User: The target is an antibiotic biosynthesis monooxygenase from Hyphomicrobiales.

Target sequence: MSLYTILVEFDIKPGHEHEFAQLVTENAQKSVEVEPGCHQFDVWTCSQNPQTFVLYEIYENEAAFRDHMSVEHFKLFDAAIGDMVADKRVRRLLPTADAAA

Starting nanobody, numbered sequentially: EVQLQASGGGFVQPGGSLRLSCAASGYTVGDYANGWFRQAPGKEREFVSAISSSRGSTTYYADSVKGRFTISRDNSKNTVYLQMNSLRAEDTATYYCAPYLSSLPTPNEDMYFYWGQGTQVTVSS

Backbone model:
């Protein structure tokens, strides 16, 4: 019965950091505001590398995460960022209790 | 409903070539990233190759297949392809295709929610 937690890292091309920050923040705010299954969506930059953005996202379940990827604000974000991204890494995270089970 | 039909597998000698096809329905292939994975008996499924949505047309390859395999897409046929050249015995596996629900793919199989039936590739002398 664990929540669905993912960690996303974006390495952003030089010169695109401000535009990406604006887009990802807008997507994060909208996700929490309008998606009942999106519990948390935190956006961070790496202090040692400001072109690396880290997203910490928590959804009710896998279906809620799939729903997130079908909504208009996500699709607009996803379409807008393609040329800005040098690399993207995605990890599904498990609570240590579920990982031991 | 998303459906994926992988085909084009078969028996081939080492050094040979095969072209796999993944015909999709229920979504537009060009709108999403698409990936190929493979699984040999007794082994975990592993990433082979991926292609970003049509917007970027970026391709990705596992180190073990770089230079031998080429991923491509034909939007008019809603189909993703994997051209496999210089095949080796270690390429023997069931090959699966899957869309990723974003324009940029990931090698992490856990993030793929829709899978085709797979097609068997057997490389043996």
């Amino acid at each position: 019965m664990s929540l669905y937690t993912i960690l996303v890292e974006f390495d952003i091309k030089p010169g695109h950091e401000h535009e990406f920050a604006q887009l990802v923040t807008e997507n994060a705010q909208k996700s929490v505001e309008v998606e009942p299954g999106c519990h948390q969506f935190d956006v961070w930059t790496c202090s040692q590398n400001p072109q690396t953005f880290v997203l910490y996202e928590i959804y009710e379940n896998e279906a809620a995460f799939r729903d997130h990827m079908s909504v208009e604000h996500f699709k607009l974000f996803d379409a807008a960022i393609g040329d800005m991204v040098a690399d993207k890494r995605v990890r599904r995270l498990l609570p240590t209790a579920d990982a031991a089970a | 409903e998303v459906q994926l039909q992988a085909s084009g597998g078969g028996f081939v000698q080492p050094g040979g070539s095969l072209r796999l096809s993944c015909a999709a329905s229920g979504y537009t292939v060009g709108d999403y990233a698409n990936g190929w994975f493979r699984q040999a008996p007794g082994k975990e499924r592993e990433f082979v190759s991926a292609i970003s949505s049509s917007r970027g047309s970026t391709t990705y390859y596992a180190d073990s297949v770089k230079g031998r395999f080429t991923i491509s897409r034909d939007n008019s046929k809603n189909t993703v392809y994997l051209q496999m050249n210089s095949l080796r015995a270690e390429d023997t596996a069931t090959y699966y295709c899957a869309p990723y629900l974003s324009s940029l793919p990931t090698p992490n199989e856990d993030m793929y929610f829709y899978w085709g039936q797979g097609t068997q590739v057997t490389v043996s002398s």

Reply: All structures and effects here come from computation, not from experiment.

User: The first step makes Y100W and S103N in the binder's CDR3. Tyr100 grazes target Lys88 and Val90, while Ser103 hydrogen-bonds to target Asp78 through both backbone and side chain. What happens?

Reply: Predicted binding is reduced, and the model cannot place the variant reliably. Asparagine may not reproduce serine's short-range grip on the carboxylate, though the bulkier tryptophan could also be responsible.

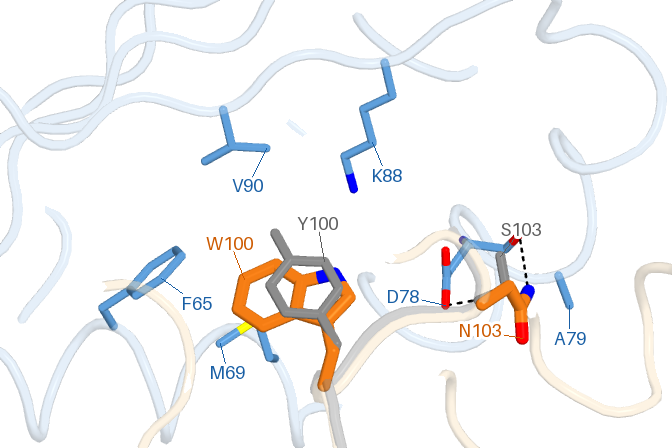
Y100W and S103N near target Asp78, Lys88 and Val90, with old side chains gray, new ones orange and target residues blue. The close-ups each come from a single predicted structure, whose polar contacts are dashed; a bond that most other predictions lack is treated as absent in the text.

User: What about S52G with S102G? Ser52 in CDR2 has no lasting target contact, and Ser102 in CDR3 hydrogen-bonds to target Asp78 and Lys88.

Reply: This variant is far less likely to bind, by the model, and its position is uncertain. Two glycines could loosen the loops, but their effects cannot be separated here.

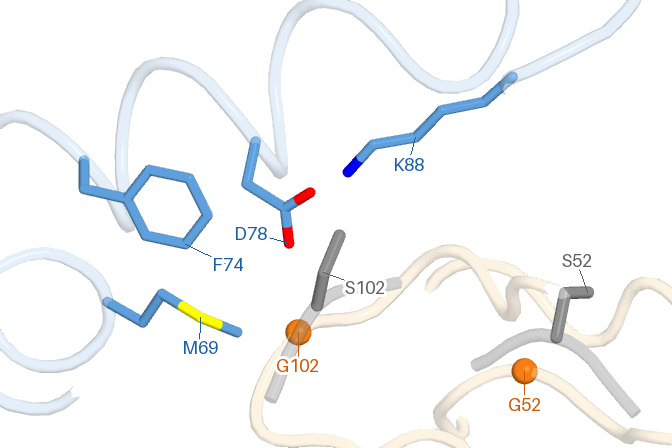
S52G and S102G, with target Phe74, Asp78 and Lys88.

User: Next come Y32D and S103D. Tyr32 in CDR1 brushes target Lys75, and Ser103 holds target Asp78.

Reply: The pair is predicted to be strongly deleterious, with no dependable binding arrangement. Replacing a hydroxyl donor with a carboxylate beside target Asp78 probably turns attraction into repulsion, although Y32D may contribute.

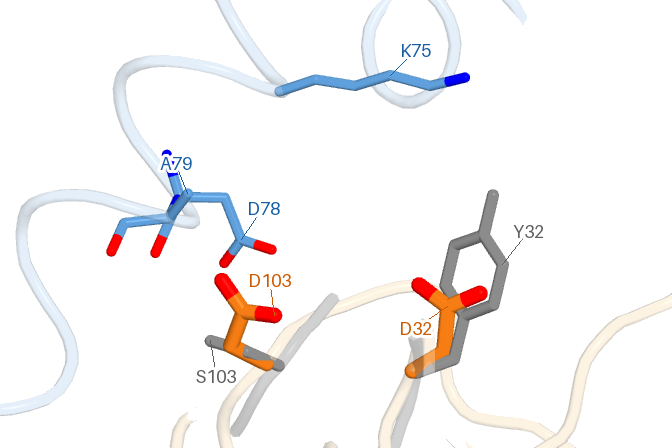
Y32D and S103D laid onto the parent's pose, near target Lys75 and Asp78.

User: How do L101Y and S102H fare? Leu101 rests against target Met69, and Ser102 bonds to target Asp78 and Lys88.

Reply: Predicted binding falls sharply, and no trustworthy complex emerges. Two neighboring rings may be more than this stretch of CDR3 can fit against the target's helices.

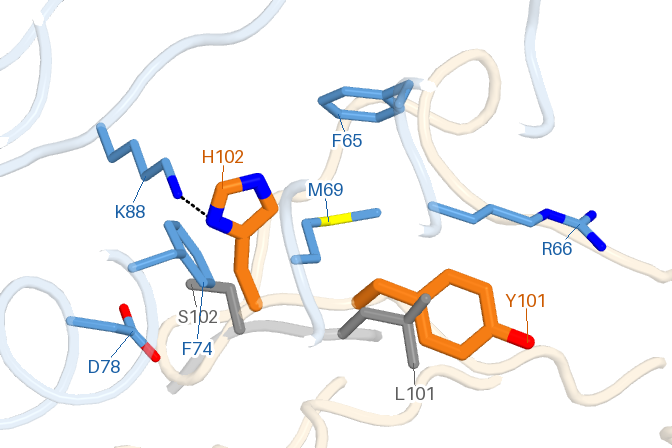
L101Y and S102H beside target Met69, Phe74 and Asp78.

User: And L101I alone, changing the leucine that lies on target Met69?

Reply: It is predicted to bind much more weakly, without a settled orientation. Isoleucine is just as large and hydrophobic, so shape is the likely issue: branching next to the backbone may disturb the loop or its fit against the methionine.

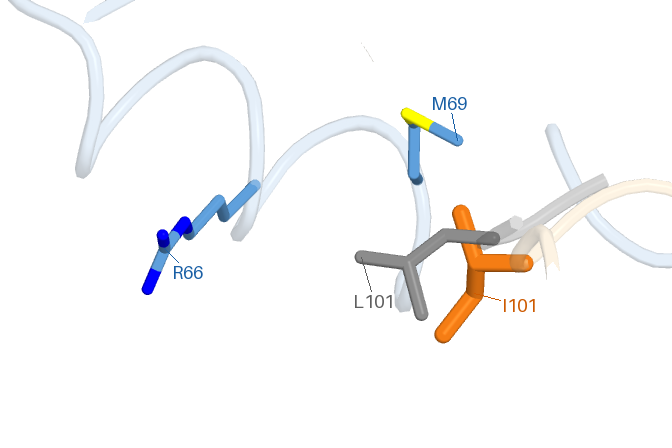
L101I with target Arg66 and Met69.

User: Suppose L101Y is paired with D110P. Leu101 contacts target Met69, while Asp110 in CDR3 only skims target Tyr4.

Reply: The model makes binding far less likely and leaves the placement unresolved. Tyrosine may again fit poorly at 101, and proline could force an unsuitable bend in the loop.

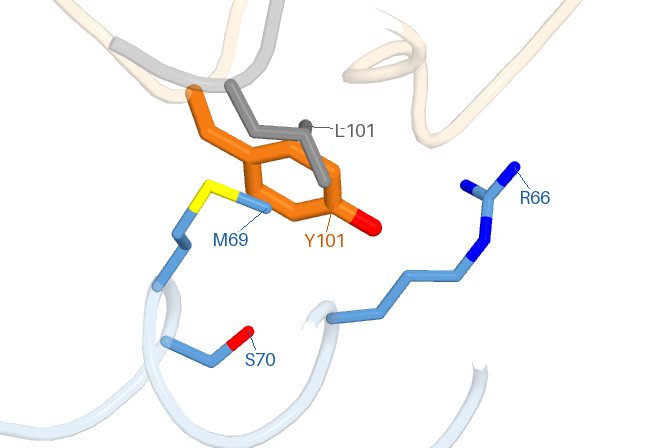
L101Y near target Arg66, Met69 and Ser70.

User: What does F113Y do? This CDR3 phenylalanine nestles among target Tyr4, Glu62, Phe65 and Arg66.

Reply: It is predicted to be deleterious. Tyr113 hydrogen-bonds to target Tyr4 and still lies against Glu62 and Arg66, but loses Phe65. Accommodating the hydroxyl probably shifts the ring, and the new bond apparently does not repay the lost aromatic packing.

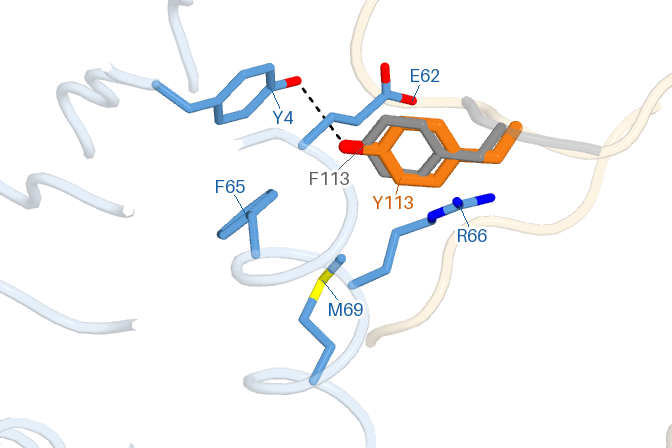
F113Y among target Tyr4, Glu62, Phe65 and Arg66.

User: Now take D110N and Y114H, both in CDR3. Asp110 lightly touches target Tyr4, and Tyr114 lightly touches target Arg66.

Reply: Predicted binding is greatly reduced, with no reliable structure for the complex. Such faint contacts do not explain the loss. The negative charge at 110 may matter, or Tyr114 may support the loop's base.

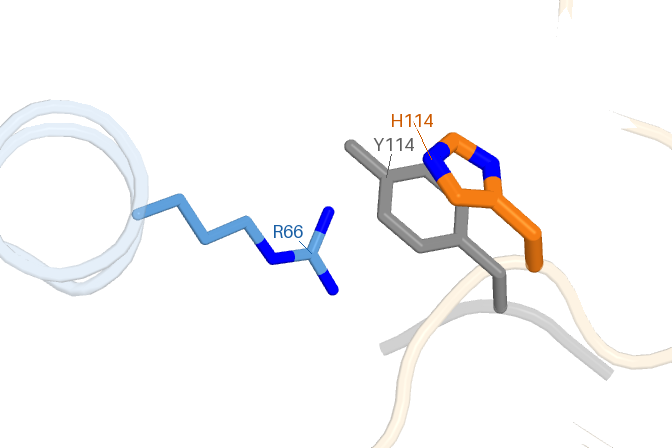
Y114H beside target Arg66.

User: What about S102G with E109A? Ser102 hydrogen-bonds to target Asp78 and Lys88, and Glu109 in CDR3 makes no consistent target contact.

Reply: Predicted binding is improved, and this becomes the parent. Gly102 only grazes target Phe74 and Asp78, and Ala109 remains out of contact. Target Lys88 now hydrogen-bonds to binder Tyr100 and the backbone of binder Leu104, which stops packing against it. Glycine may let the loop resettle around the lysine, though neither mutation is isolated. The earlier loss with S102G may therefore reflect S52G, or the absence of E109A.

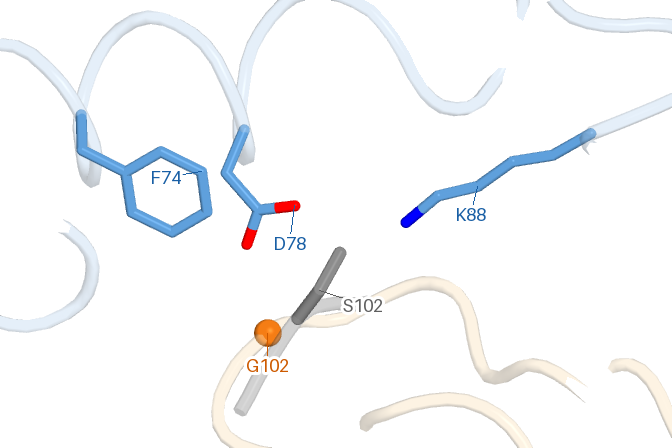
S102G with target Phe74, Asp78 and Lys88.

User: On that parent, how do Y32E and Y100L do? Tyr32 brushes target Lys75, and Tyr100 now bonds to target Lys88.

Reply: They are predicted to be highly deleterious, and the model finds no convincing placement. Leucine cannot make tyrosine's hydrogen bond, which may account for some of this, but losing the ring at 32 could matter too.

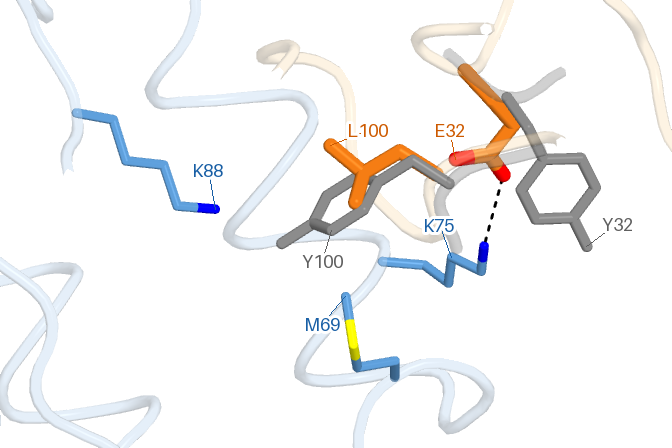
Y32E and Y100L near target Met69, Lys75 and Lys88.

User: Next is T106V. Thr106 in CDR3 sits against target Val90.

Reply: The variant is predicted to bind more tightly, so the mutation is kept. Val106 retains target Val90 and adds packing against Lys88. Swapping a hydroxyl for a methyl preserves the shape and probably suits this strand surface, formed by a valine and the hydrocarbon stem of a lysine.

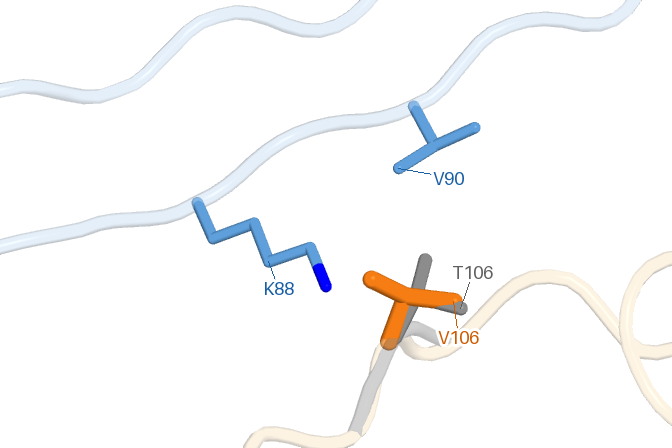
T106V against target Lys88 and Val90.

User: And Y32I with Y114V? In this parent, Tyr32 has no persistent target contact, and Tyr114 just reaches target Arg66.

Reply: Binding becomes much less likely, by the model, with the arrangement left uncertain. Direct contacts offer little explanation. One or both tyrosines may brace the binder's own loops in a way that smaller, branched side chains cannot.

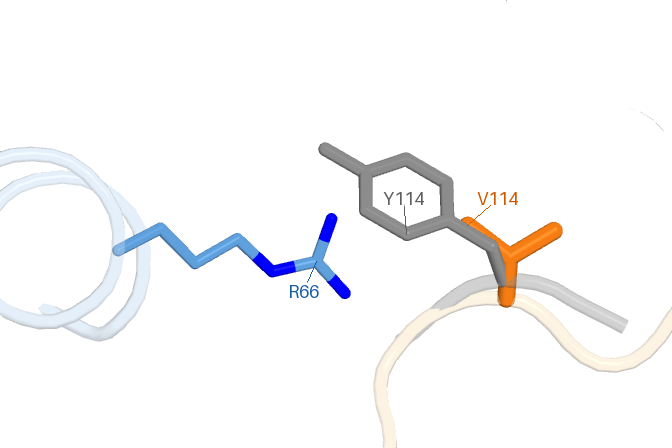
Y114V near target Arg66.

User: What happens with L104D? Leu104 in CDR3 leans on target Val85, and its backbone hydrogen-bonds to target Lys88.

Reply: It is predicted to bind far more weakly, and no dependable complex forms in the model. Despite the nearby lysine, this site seems to need a hydrophobic group. Aspartate would have to shed water to sit against the valine.

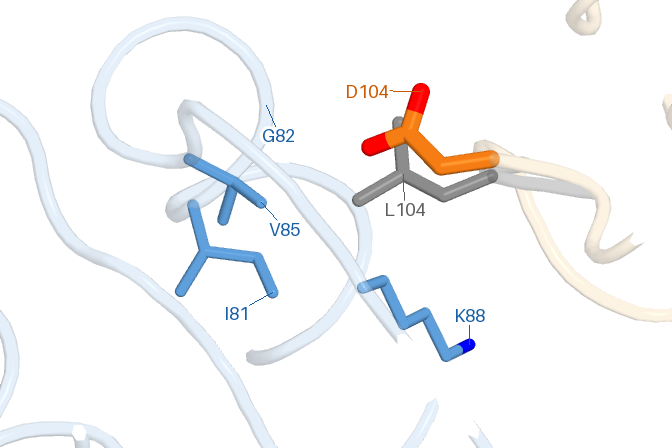
L104D laid onto the parent's pose, near target Ile81, Val85 and Lys88.

User: Then consider L104I with D110E. Leu104 has those same contacts, and Asp110 skims target Tyr4 and Arg92.

Reply: The pair is predicted to be beneficial and is carried forward. Ile104 packs against target Ile81, Val85 and Lys88, although the backbone hydrogen bond is gone. Glu110 keeps the charge and the same faint contacts. Broader hydrophobic packing is a plausible cause, but the two mutations are not tested apart.

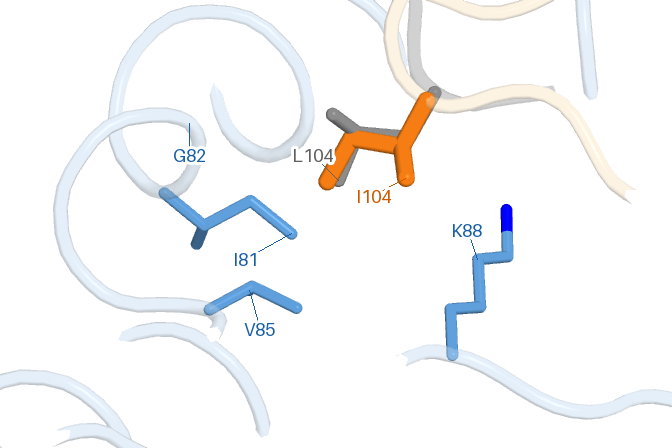
L104I among target Ile81, Gly82, Val85 and Lys88.

User: How about N108R and E110K? Asn108 in CDR3 hydrogen-bonds to the backbone of target Val90, and Glu110 grazes target Tyr4 and Arg92.

Reply: Predicted binding drops steeply, and the binder's position is unclear. The pair brings positive charges toward an arginine-rich target strand, so repulsion is likely. Losing the asparagine's bond to that strand may add to the cost.

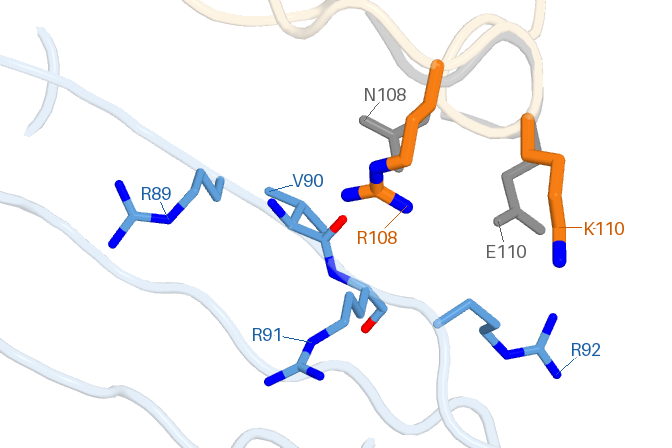
N108R and E110K laid onto the parent's pose, beside target Arg89, Val90, Arg91 and Arg92.

User: What about Y32G with G102M? Tyr32 brushes target Lys75, while Gly102 makes slight contact with target Met69 and Asp78.

Reply: This variant is less likely to bind, by the model. Gly32 is out of contact, and Met102 packs against target Phe65, Met69 and Phe74. Binder Phe113 gains target Met69, and binder Tyr114 bonds to target Arg66. However, binder Tyr100 and Leu101 both lose Met69, and Tyr100 loses its bond to target Lys88. The methionine seems to displace its neighbors, though Y32G could share responsibility.

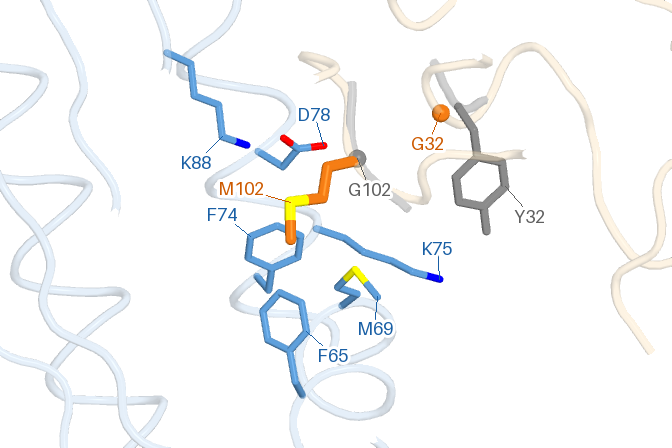
Y32G and G102M with target Phe65, Met69, Phe74 and Lys75.

User: Now R55W and I104W. Arg55 in CDR2 rests on target Ala79, and Ile104 contacts target Ile81, Val85 and Lys88.

Reply: Together they are predicted to be strongly deleterious. Trp55 still meets target Ala79, while Trp104 keeps Val85 and Lys88 but trades Ile81 for Gly82. The broad ring may be too large to settle where isoleucine fits, although that small contact change does not fully explain the drop, and R55W may contribute.

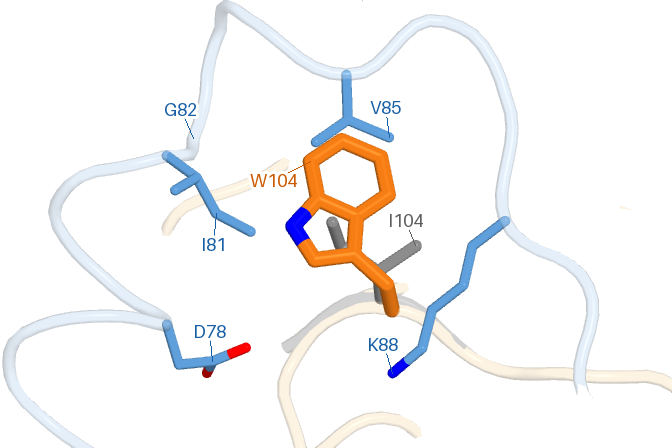
I104W near target Ile81, Gly82, Val85 and Lys88.

User: What follows from L101I with G102Y? Leu101 now lies against target Arg66 and Met69, and Gly102 skims target Met69 and Asp78.

Reply: The variant is predicted to bind much more weakly and cannot be positioned with confidence. L101I alone is already costly in the starting design, and a ring at 102 probably adds crowding.

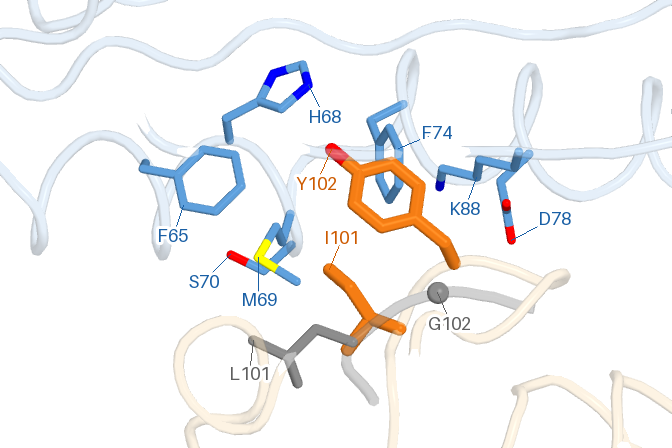
L101I and G102Y near target Phe65, Met69, Phe74 and Asp78.

User: And R55G with L101E? Arg55 touches target Ala79, and Leu101 touches target Arg66 and Met69.

Reply: Predicted binding is reduced. Gly55 loses its contact, while Glu101 forms a salt bridge with target Arg66 and still packs on Met69. Binder Tyr114 also gains a hydrogen bond to that arginine. These polar gains may not offset the loss of leucine's hydrophobic surface, the Arg55 contact, or both.

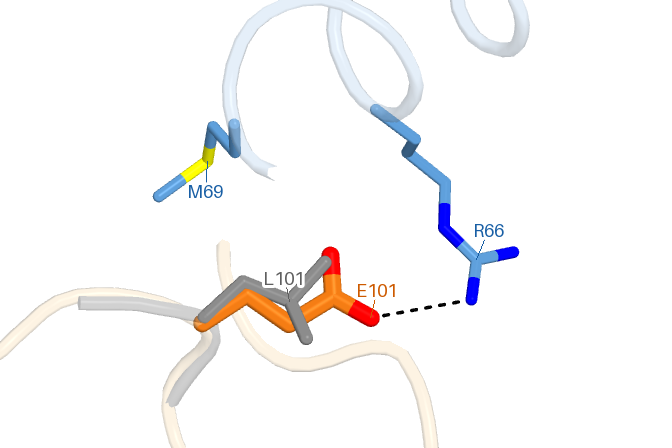
L101E beside target Arg66 and Met69.

User: Which design is best overall?

Reply: The parent carrying S102G, L104I, T106V, E109A and D110E. It is predicted to bind far more tightly than the starting nanobody, with a confidently modelled interface.

Its sequence is: EVQLQASGGGFVQPGGSLRLSCAASGYTVGDYANGWFRQAPGKEREFVSAISSSRGSTTYYADSVKGRFTISRDNSKNTVYLQMNSLRAEDTATYYCAPYLGSIPVPNAEMYFYWGQGTQVTVSS

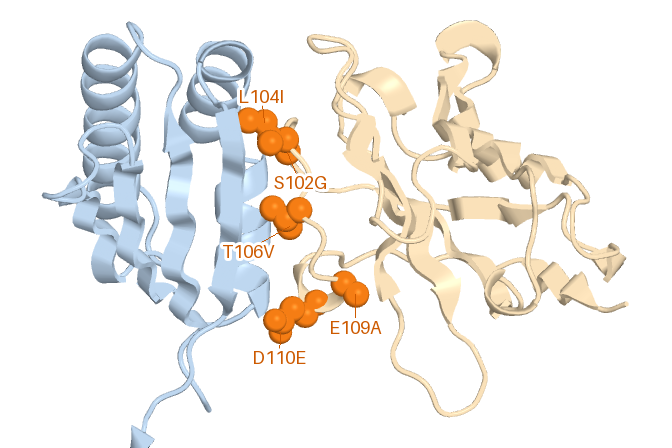
The final complex, with the target pale blue, the binder pale orange and side chains that differ from the start as orange spheres.

User: What does this target want from a binder?

Reply: The predictions favor a CDR3 that covers the target's helices and adjoining strand with closely fitting, mostly hydrophobic side chains. On the helices, that means binder Leu101 against target Arg66 and Met69, and binder Phe113 against target Glu62, Phe65 and Arg66. Toward the strand, they favor compact branched residues: binder Ile104 on target Ile81, Val85 and Lys88, and binder Val106 on target Lys88 and Val90. Binder Met111 bridges target Phe65 and Val90, and Arg55 in CDR2 covers target Ala79.

The favored design also keeps hydrogen bonds from binder Ser103 to target Asp78, binder Tyr100 to target Lys88, and binder Asn108 to the backbone of target Val90. Position 102 seems best kept small, and 110 acidic.

The predictions argue against isoleucine at 101, aspartate at 104 and tyrosine at 113. Less certainly, because the mutations come in pairs, they disfavor bulk at 102 or 104, an acid facing target Asp78, positive charges near the target's arginine-rich strand, and replacing binder Tyr32 or Tyr114. An extra hydrogen bond or salt bridge is not enough to improve predicted binding here when existing packing is lost.